The binder covers a mostly strand-built face of the glycine cleavage system H protein from Bdellovibrionales, where nonpolar and acidic side chains lie side by side. All structures and binding effects here are computed predictions, not laboratory measurements.

Target: MGFHVPEDLYYTKEHEWAQVDENIVTVGLTEFAQDQLGEVVYVDLPEEGQKVTQGQTFGVVESVKAVSDLFAPVSGTVIEVNSSLLDDPSSLNDDPNNDGWLVRIEMDSEKELANLLRAPEYKKLISEK

Starting nanobody: QVQLVESGGGLVQAGGSLRLSCAASGFTINTGRIAWYRQAPGKEREWVAAIDMKRGTIKYADSVKGRFTISRDNAKNTVYLQMNSLKPEDTAVYYCYVWIGGSYWGQGTQVTVSA

Here is the predicted structure of the unmutated complex.
């Protein structure tokens, strides 16, 4: 009935999703976020090895109509960056939950997951606008 | 202390030209990406062009390709937007923008193109 919100993910209030597999967290933008942004023209992501902090900006997405900071869902070290987005960011719009992933973070502490939303809370957030 | 200051806006007749400047301080432009956006009254902000020194690329919005040229002067730490063949629909406040650990916008410079 609306945007696709996978049940197995964690979410930020800033519209990032986080997929947790042991201590590795894959981060991307939600379907709602890419819809609000419109056509993405540029993304700037951190380098591998860079430290990120939960709730702090780690990058930026620029679209034809807006600029949006990217906020880290967890603290840790960036271990992989989706370099295809640096050349052609269209997957952020076309396949936000799969090919449109942004970074992978080796998280410092799973305790920070308690600060994130699960799908029911995130669905409520985006339905209230 | 990252700052961007636009200048060079003004009133020009359709078909005319203007050159905008974006003077940067608090960072060195040769390592980053600077974008130009514009916003007309009552409309959403619109991406116009960008120069990315990190990737070595320059990109333009379709609406300005062939008419606008972005360039830089590293010694002056300044990015330029040369706007030729101006149209009334180019009327807007033009902003330069950089992301360097956070988003930074200039104050804007008004461009008005009369028919």
């Amino acid at each position: 009935m609306g945007f696709h919100v996978p049940e197995d993910l964690y979410y930020t209030k800033e519209h990032e999703w986080a997929q947790v597999d042991e201590n590795i967290v894959t981060v991307g933008l939600t379907e709602f976020a890419q819809d609000q942004l419109g056509e993405v023209v540029y993304v700037d992501l951190p380098e591998e090895g860079q430290k990120v902090t939960q709730g702090q900006t780690f990058g930026v997405v620029e679209s034809v109509k807006a600029v949006s900071d990217l906020f880290a869902p967890v603290s840790g070290t960036v271990i992989e960056v989706n370099s295809s987005l640096l050349d052609d960011p269209s997957s952020l719009n076309d396949d936000p939950n799969n090919d449109g992933w942004l970074v992978r973070i080796e998280m410092d502490s799973e305790k920070e997951l308690a600060n994130l939303l699960r799908a029911p809370e995130y669905k409520k957030l985006i339905s209230e606008k | 202390q990252v700052q961007l200051v636009e200048s060079g806006g003004g009133l020009v007749q359709a078909g005319g030209s203007l050159r905008l400047s974006c003077a940067a301080s608090g960072f060195t432009i040769n390592t980053g990406r600077i974008a130009w956006y514009r916003q007309a009254p009552g409309k959403e902000r619109e991406w116009v062009a960008a120069i990315d020194m990190k990737r070595g690329t320059i990109k333009y919005a379709d609406s300005v390709k062939g008419r606008f040229t972005i360039s830089r002067d590293n010694a002056k730490n300044t990015v330029y937007l040369q706007m030729n063949s101006l149209k009334p629909e180019d009327t807007a406040v033009y902003y330069c923008y950089v992301w360097i650990g956070g988003s930074y916008w200039g104050q804007g410079t008004q461009v008005t193109v009369s028919a």

Numbering runs sequentially along each chain, without an antibody scheme. Each design is compared with its parent, the best design so far. The first parent is the starting nanobody, which has no reliably predicted pose.

## Design 1

Problem: Does Y97L, in CDR3, push predicted affinity up or down?

Solution: Neither, it seems. Exchanging the aromatic ring for a branched aliphatic chain leaves the binder without a dependable pose, so there are no contacts to compare. Tyr97 stays.

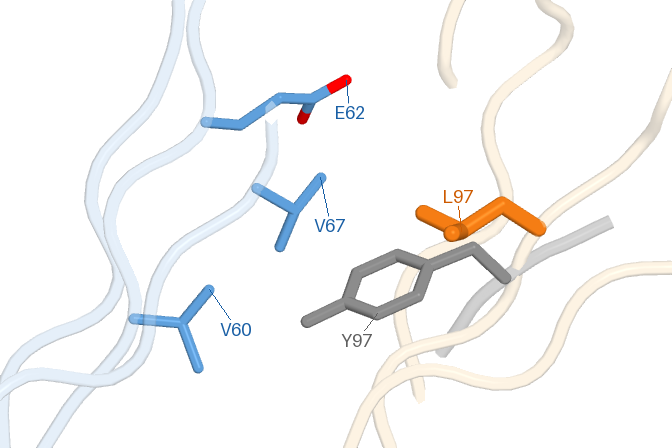
Y97L near target Val60, Glu62 and Val67, with the old side chain gray, the new one orange and target residues blue. These views use one predicted model apiece and draw its polar contacts as dashes; a bond that most other predictions lack is treated as absent in the text.

## Design 2

Problem: Is the Y97F variant predicted to bind less well than the parent?

Solution: No, better. A credible pose appears, with Phe97 resting against target Glu62 and Val67. A ring plausibly suits the nonpolar valine, though the contacts do not show why removing the hydroxyl helps. This becomes the parent.

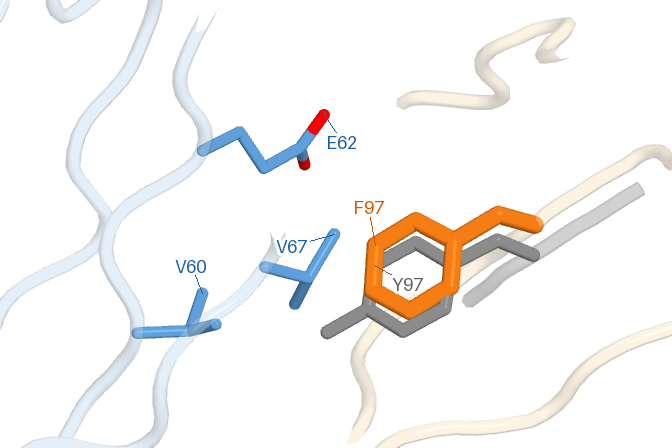
Y97F with target Val60, Glu62 and Val67.

## Design 3

Problem: Does A35L+R55E+S103A improve predicted affinity?

Solution: No, it drops sharply, and the pose becomes uncertain. In the parent, Ala35 (CDR1) grazes target Glu62, Arg55 (CDR2) touches target Leu86 and hydrogen-bonds to its backbone, and Ser103 (CDR3) hydrogen-bonds to target Asp69. Crowding, added negative charge or lost bonds could each contribute. All three mutations are discarded.

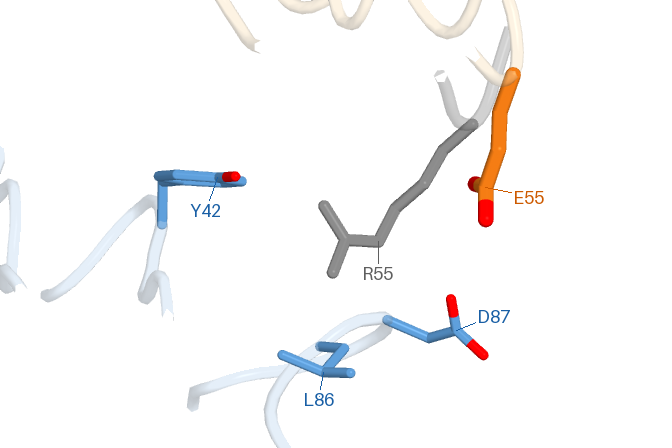
R55E laid onto the parent's pose, with target Tyr42, Leu86 and Asp87.

## Design 4

Problem: How does S103I affect the modelled bound state?

Solution: It is greatly stabilised. Serine's hydrogen bond to target Asp69 gives way to isoleucine lying across Val67, Ser68 and Asp69. Covering this stretch of strand seems worth more than the polar bond. The binder's framework Tyr37 also moves its hydrogen bond from target Glu62 to the Ser63 backbone. Ile103 is carried forward.

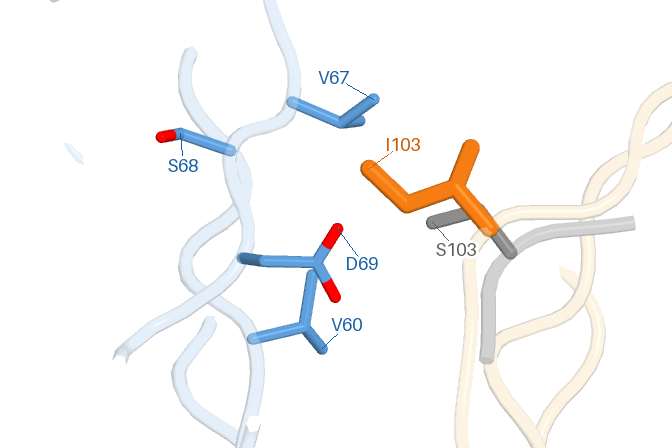
S103I with target Val60, Val67, Ser68 and Asp69.

## Design 5

Problem: Is predicted binding stronger or weaker with T31G+F97Y?

Solution: Stronger. Position 31, in CDR1, has no lasting target contact before or after. Tyr97 keeps phenylalanine's packing against target Glu62 and Val67 and adds a hydrogen bond to Glu62, while binder Arg55 trades a bond to target Tyr42 for one to the Leu86 backbone.

The restored hydroxyl may pay off now that Ile103 supports the pose, but its effect cannot be separated from that of Gly31. Both mutations are kept.

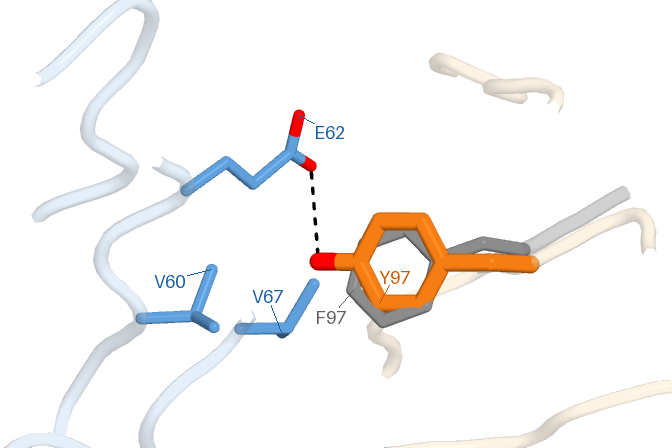
F97Y with target Val60, Glu62 and Val67.

## Design 6

Problem: Which way does W99R, in CDR3, move predicted affinity?

Solution: Far down, and no reliable pose remains. Trp99 lies over target Phe58, Gly59 and Val60 and hydrogen-bonds to Asp69. Glycine has no side chain, leaving room for a broad, flat ring that flexible arginine probably cannot replace. The parent stands.

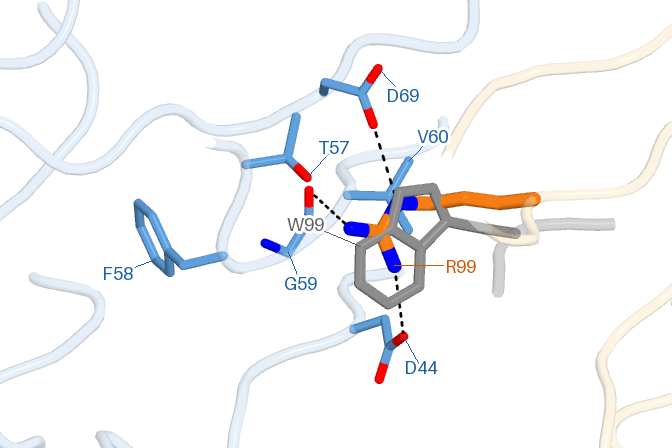
W99R with target Asp44, Thr57, Phe58, Gly59, Val60 and Asp69.

## Design 7

Problem: Is Y97R+W99T+I103E expected to bind less well than the parent?

Solution: Yes, much less well. The binder has no settled placement once Tyr97, Trp99 and Ile103 all go. Together they cover target Val60, Val67 and their neighbours, a job for which small or charged replacements seem poorly suited. No single mutation can be blamed, and none is kept.

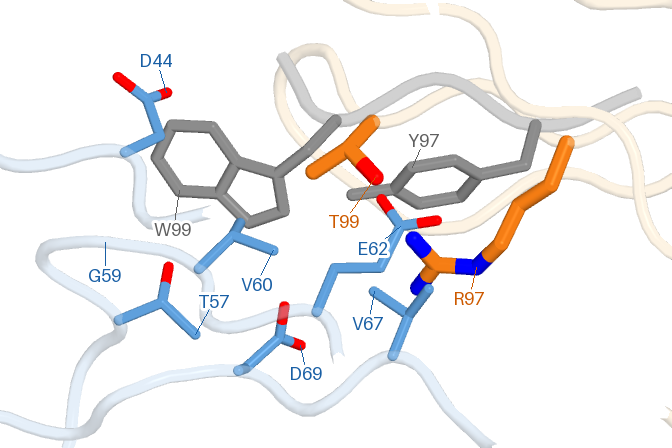
W99T and Y97R with target Asp44, Thr57, Gly59, Val60, Glu62, Val67 and Asp69.

## Design 8

Problem: Does G32N+G56D+I100L raise the binder's computed affinity?

Solution: Yes, it improves. These positions, in CDR1, CDR2 and CDR3 respectively, make no persistent target contact in either design. However, the backbone of binder Gly101 gains a hydrogen bond to target Thr57. A change in loop shape might be responsible, though which mutation matters is unknown. All three enter the new parent.

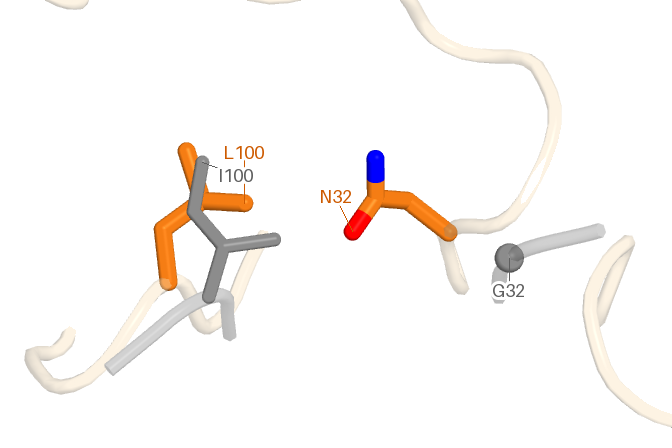
G32N and I100L, with no target residue close enough to be drawn.

## Design 9

Problem: What is the predicted impact of R33H, in CDR1, on the bound state?

Solution: It is essentially unaltered. Both residues sit against target Tyr42 and Glu62, with histidine offering Glu62 a hydrogen bond in place of arginine's salt bridge. Elsewhere, binder Arg55 loses its packing on target Tyr42 and its bond to Leu86, while binder Asp52 and Tyr37 gain bonds to Tyr42 and the Ala66 backbone respectively. A full positive charge seems unnecessary here. Without a gain, Arg33 stays.

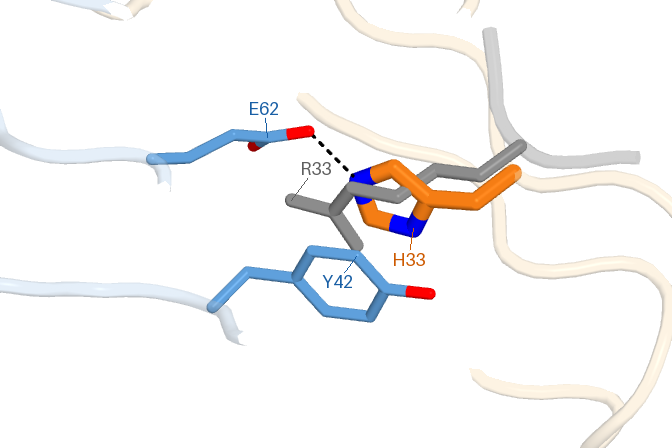
R33H with target Tyr42 and Glu62.

## Design 10

Problem: Stronger or weaker: which describes the modelled binding of A35V+R55P?

Solution: Neither; about equal. Val35, like alanine, only brushes target Glu62. Pro55 gives up arginine's packing against target Tyr42 and Leu86 and its hydrogen bonds to the Val43 and Leu86 backbones.

New framework contacts may compensate: binder Tyr37 bonds to the target's Ala66 backbone, Glu44 leans on Lys65, and Trp47 bonds to Glu62. Arg55 thus looks replaceable in this setting, despite its many contacts. The parent is retained.

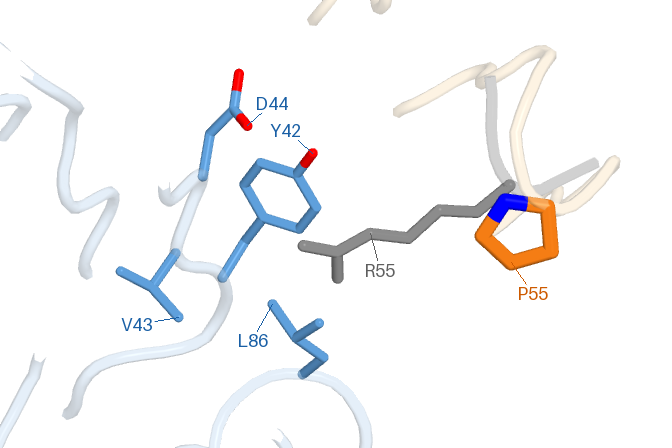
R55P with target Tyr42, Val43, Asp44 and Leu86.

## Design 11

Problem: Does W99F send predicted affinity up or down?

Solution: Down, by a wide margin. Phe99 still meets target Gly59 and Val60 and now touches Asp44, but it loses Phe58 and cannot hydrogen-bond to Asp69. Binder Ile103 reaches Val60, while the links from binder Arg55 to Leu86 and Gly101 to Thr57 disappear. Aromatic character alone seems insufficient; tryptophan's breadth and ring NH probably both matter. Trp99 stays.

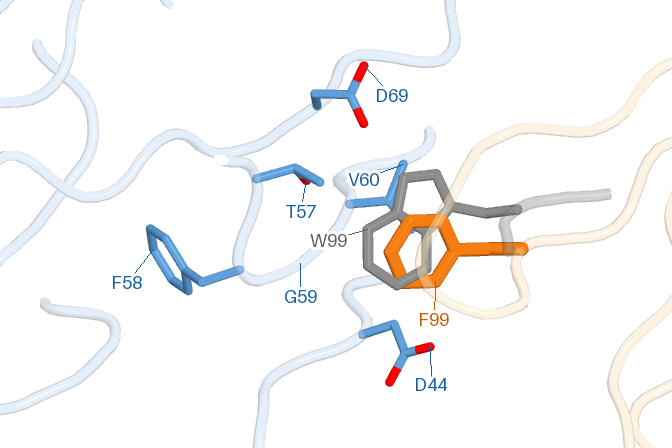
W99F with target Asp44, Thr57, Phe58, Gly59, Val60 and Asp69.

## Design 12

Problem: Does the I103K variant bind less well than the parent in the model?

Solution: Yes, far less well, with no trustworthy pose. Lysine might look like a partner for target Asp69, but isoleucine also covers Val67 and Ser68. Putting a charge there probably costs more in lost hydration and packing than it could return. The mutation is dropped.

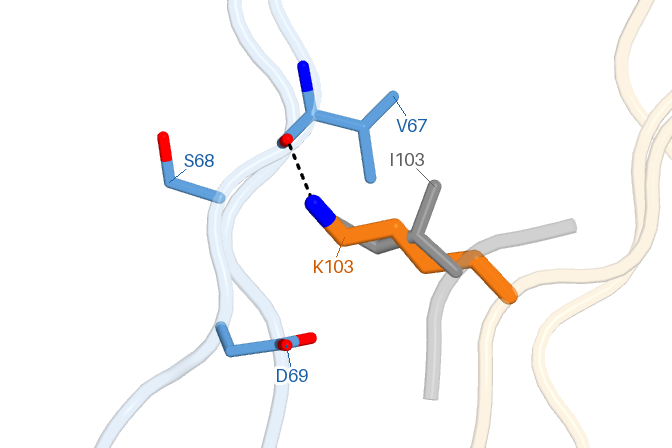
I103K with target Val67, Ser68 and Asp69.

## Design 13

Problem: Is Y97T predicted to improve affinity for the target?

Solution: No, affinity drops. Tyrosine packs against target Glu62 and Val67 and bonds to Glu62, whereas threonine scarcely reaches Val67. Its hydroxyl is presumably on too short a side chain. Binder Gly101 also loses target Thr57, and new contacts from binder Tyr37 to Lys65 and the Ala66 backbone do not make up the difference. Tyr97 remains.

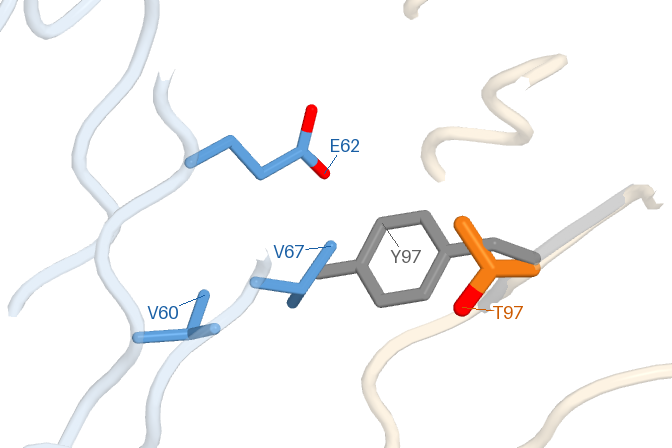
Y97T with target Val60, Glu62 and Val67.

## Design 14

Problem: How would you characterise the effect of K54I, in CDR2, on the computed bound state?

Solution: It is strongly destabilised. Neither lysine nor isoleucine holds a steady target contact, and the only loss is the bond from binder Gly101 to target Thr57. The contacts do not explain so large an effect; weaker long-range attraction to the acidic target is one possibility. Lys54 is kept.

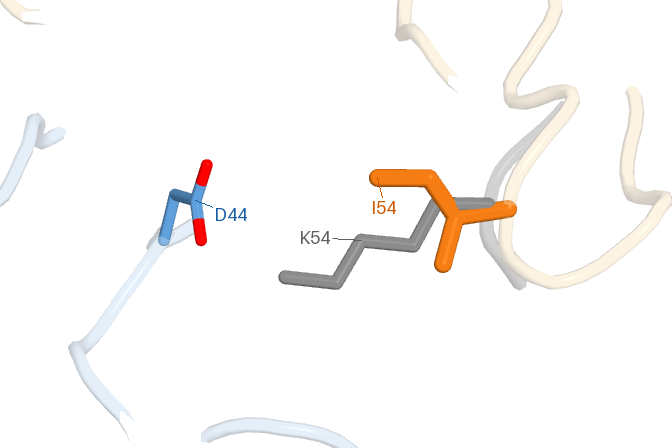
K54I with target Asp44.

## Design 15

Problem: Is W99R+I103S expected to give stronger or weaker binding?

Solution: Much weaker. Arg99 forms salt bridges with target Asp44 and Asp69 and touches Val60, but leaves Phe58 and Gly59. Ser103 keeps none of isoleucine's contacts. The binder also loses the Tyr97 bond to Glu62 and the Glu44 salt bridge to Lys65, while its Tyr37 switches from the Ser63 backbone to Glu62.

The new charge pairs apparently cannot repay these losses, consistent with the result for W99R alone. The parent is unchanged.

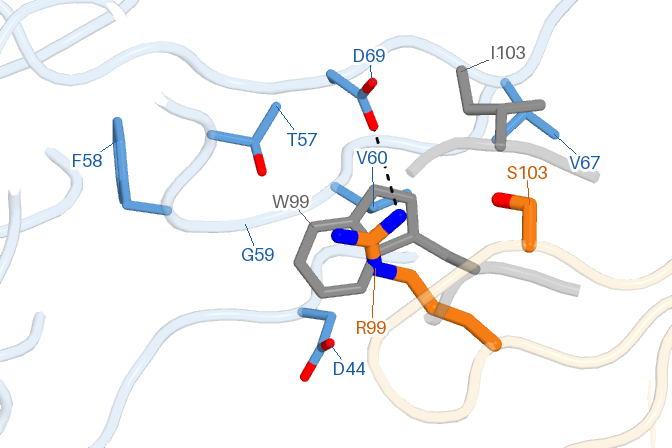
W99R and I103S with target Asp44, Thr57, Phe58, Gly59, Val60, Val67 and Asp69.

## Design 16

Problem: Does R33D shift predicted affinity up or down?

Solution: Steeply down, leaving the pose unresolved. Arg33 packs against target Tyr42 and forms a salt bridge with Glu62. Aspartate is shorter and would probably repel that glutamate, whereas the tolerated histidine can donate a hydrogen bond to it. Arg33 is retained.

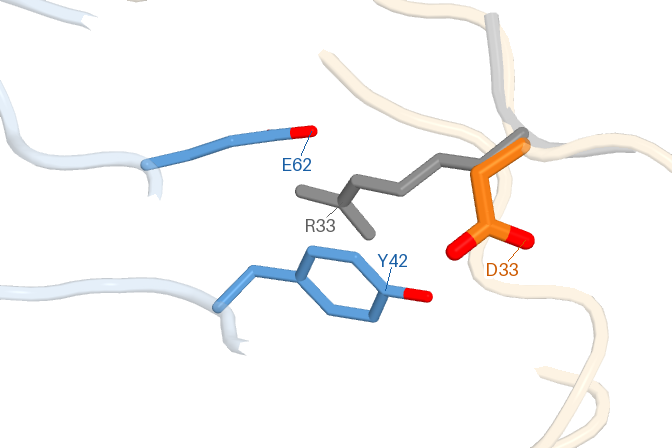
R33D laid onto the parent's pose, with target Tyr42 and Glu62.

## The resulting binder

Design 8 is the best overall, with a confidently modelled interface and far better predicted binding than the start. It carries T31G+G32N+G56D+I100L+S103I, with position 97 back at tyrosine.

Final sequence: QVQLVESGGGLVQAGGSLRLSCAASGFTINGNRIAWYRQAPGKEREWVAAIDMKRDTIKYADSVKGRFTISRDNAKNTVYLQMNSLKPEDTAVYYCYVWLGGIYWGQGTQVTVSA

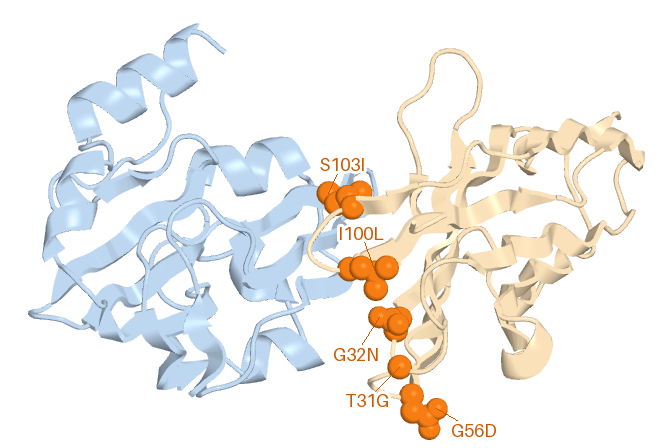
The whole final complex, with the target pale blue, the binder pale orange and side chains that differ from the start as orange spheres.

## What this target wants

The predictions favor a CDR3 that covers the target's strands with large, uncharged side chains. Trp99 spans target Phe58 to Val60 and bonds to Asp69. Ile103 supplies nonpolar packing along Val67 to Asp69. Position 97 prefers an aromatic ring against Glu62 and Val67, with tyrosine adding a hydrogen bond in the final pose. Position 33 suits a hydrogen-bond donor for Glu62, either arginine or histidine.

The framework contributes too, though it is never mutated: binder Tyr37 and Trp105 touch target Val67, Trp47 meets Val41 and Val64, and Glu44 pairs with Lys65. Arg55 appears negotiable, while Lys54 is worth keeping despite its lack of steady contacts.

The predictions disfavor shrinking the rings at 97 or 99, placing aspartate at 33, and trading the packing at 99 or 103 for charge, even with the target's acidic residues close by.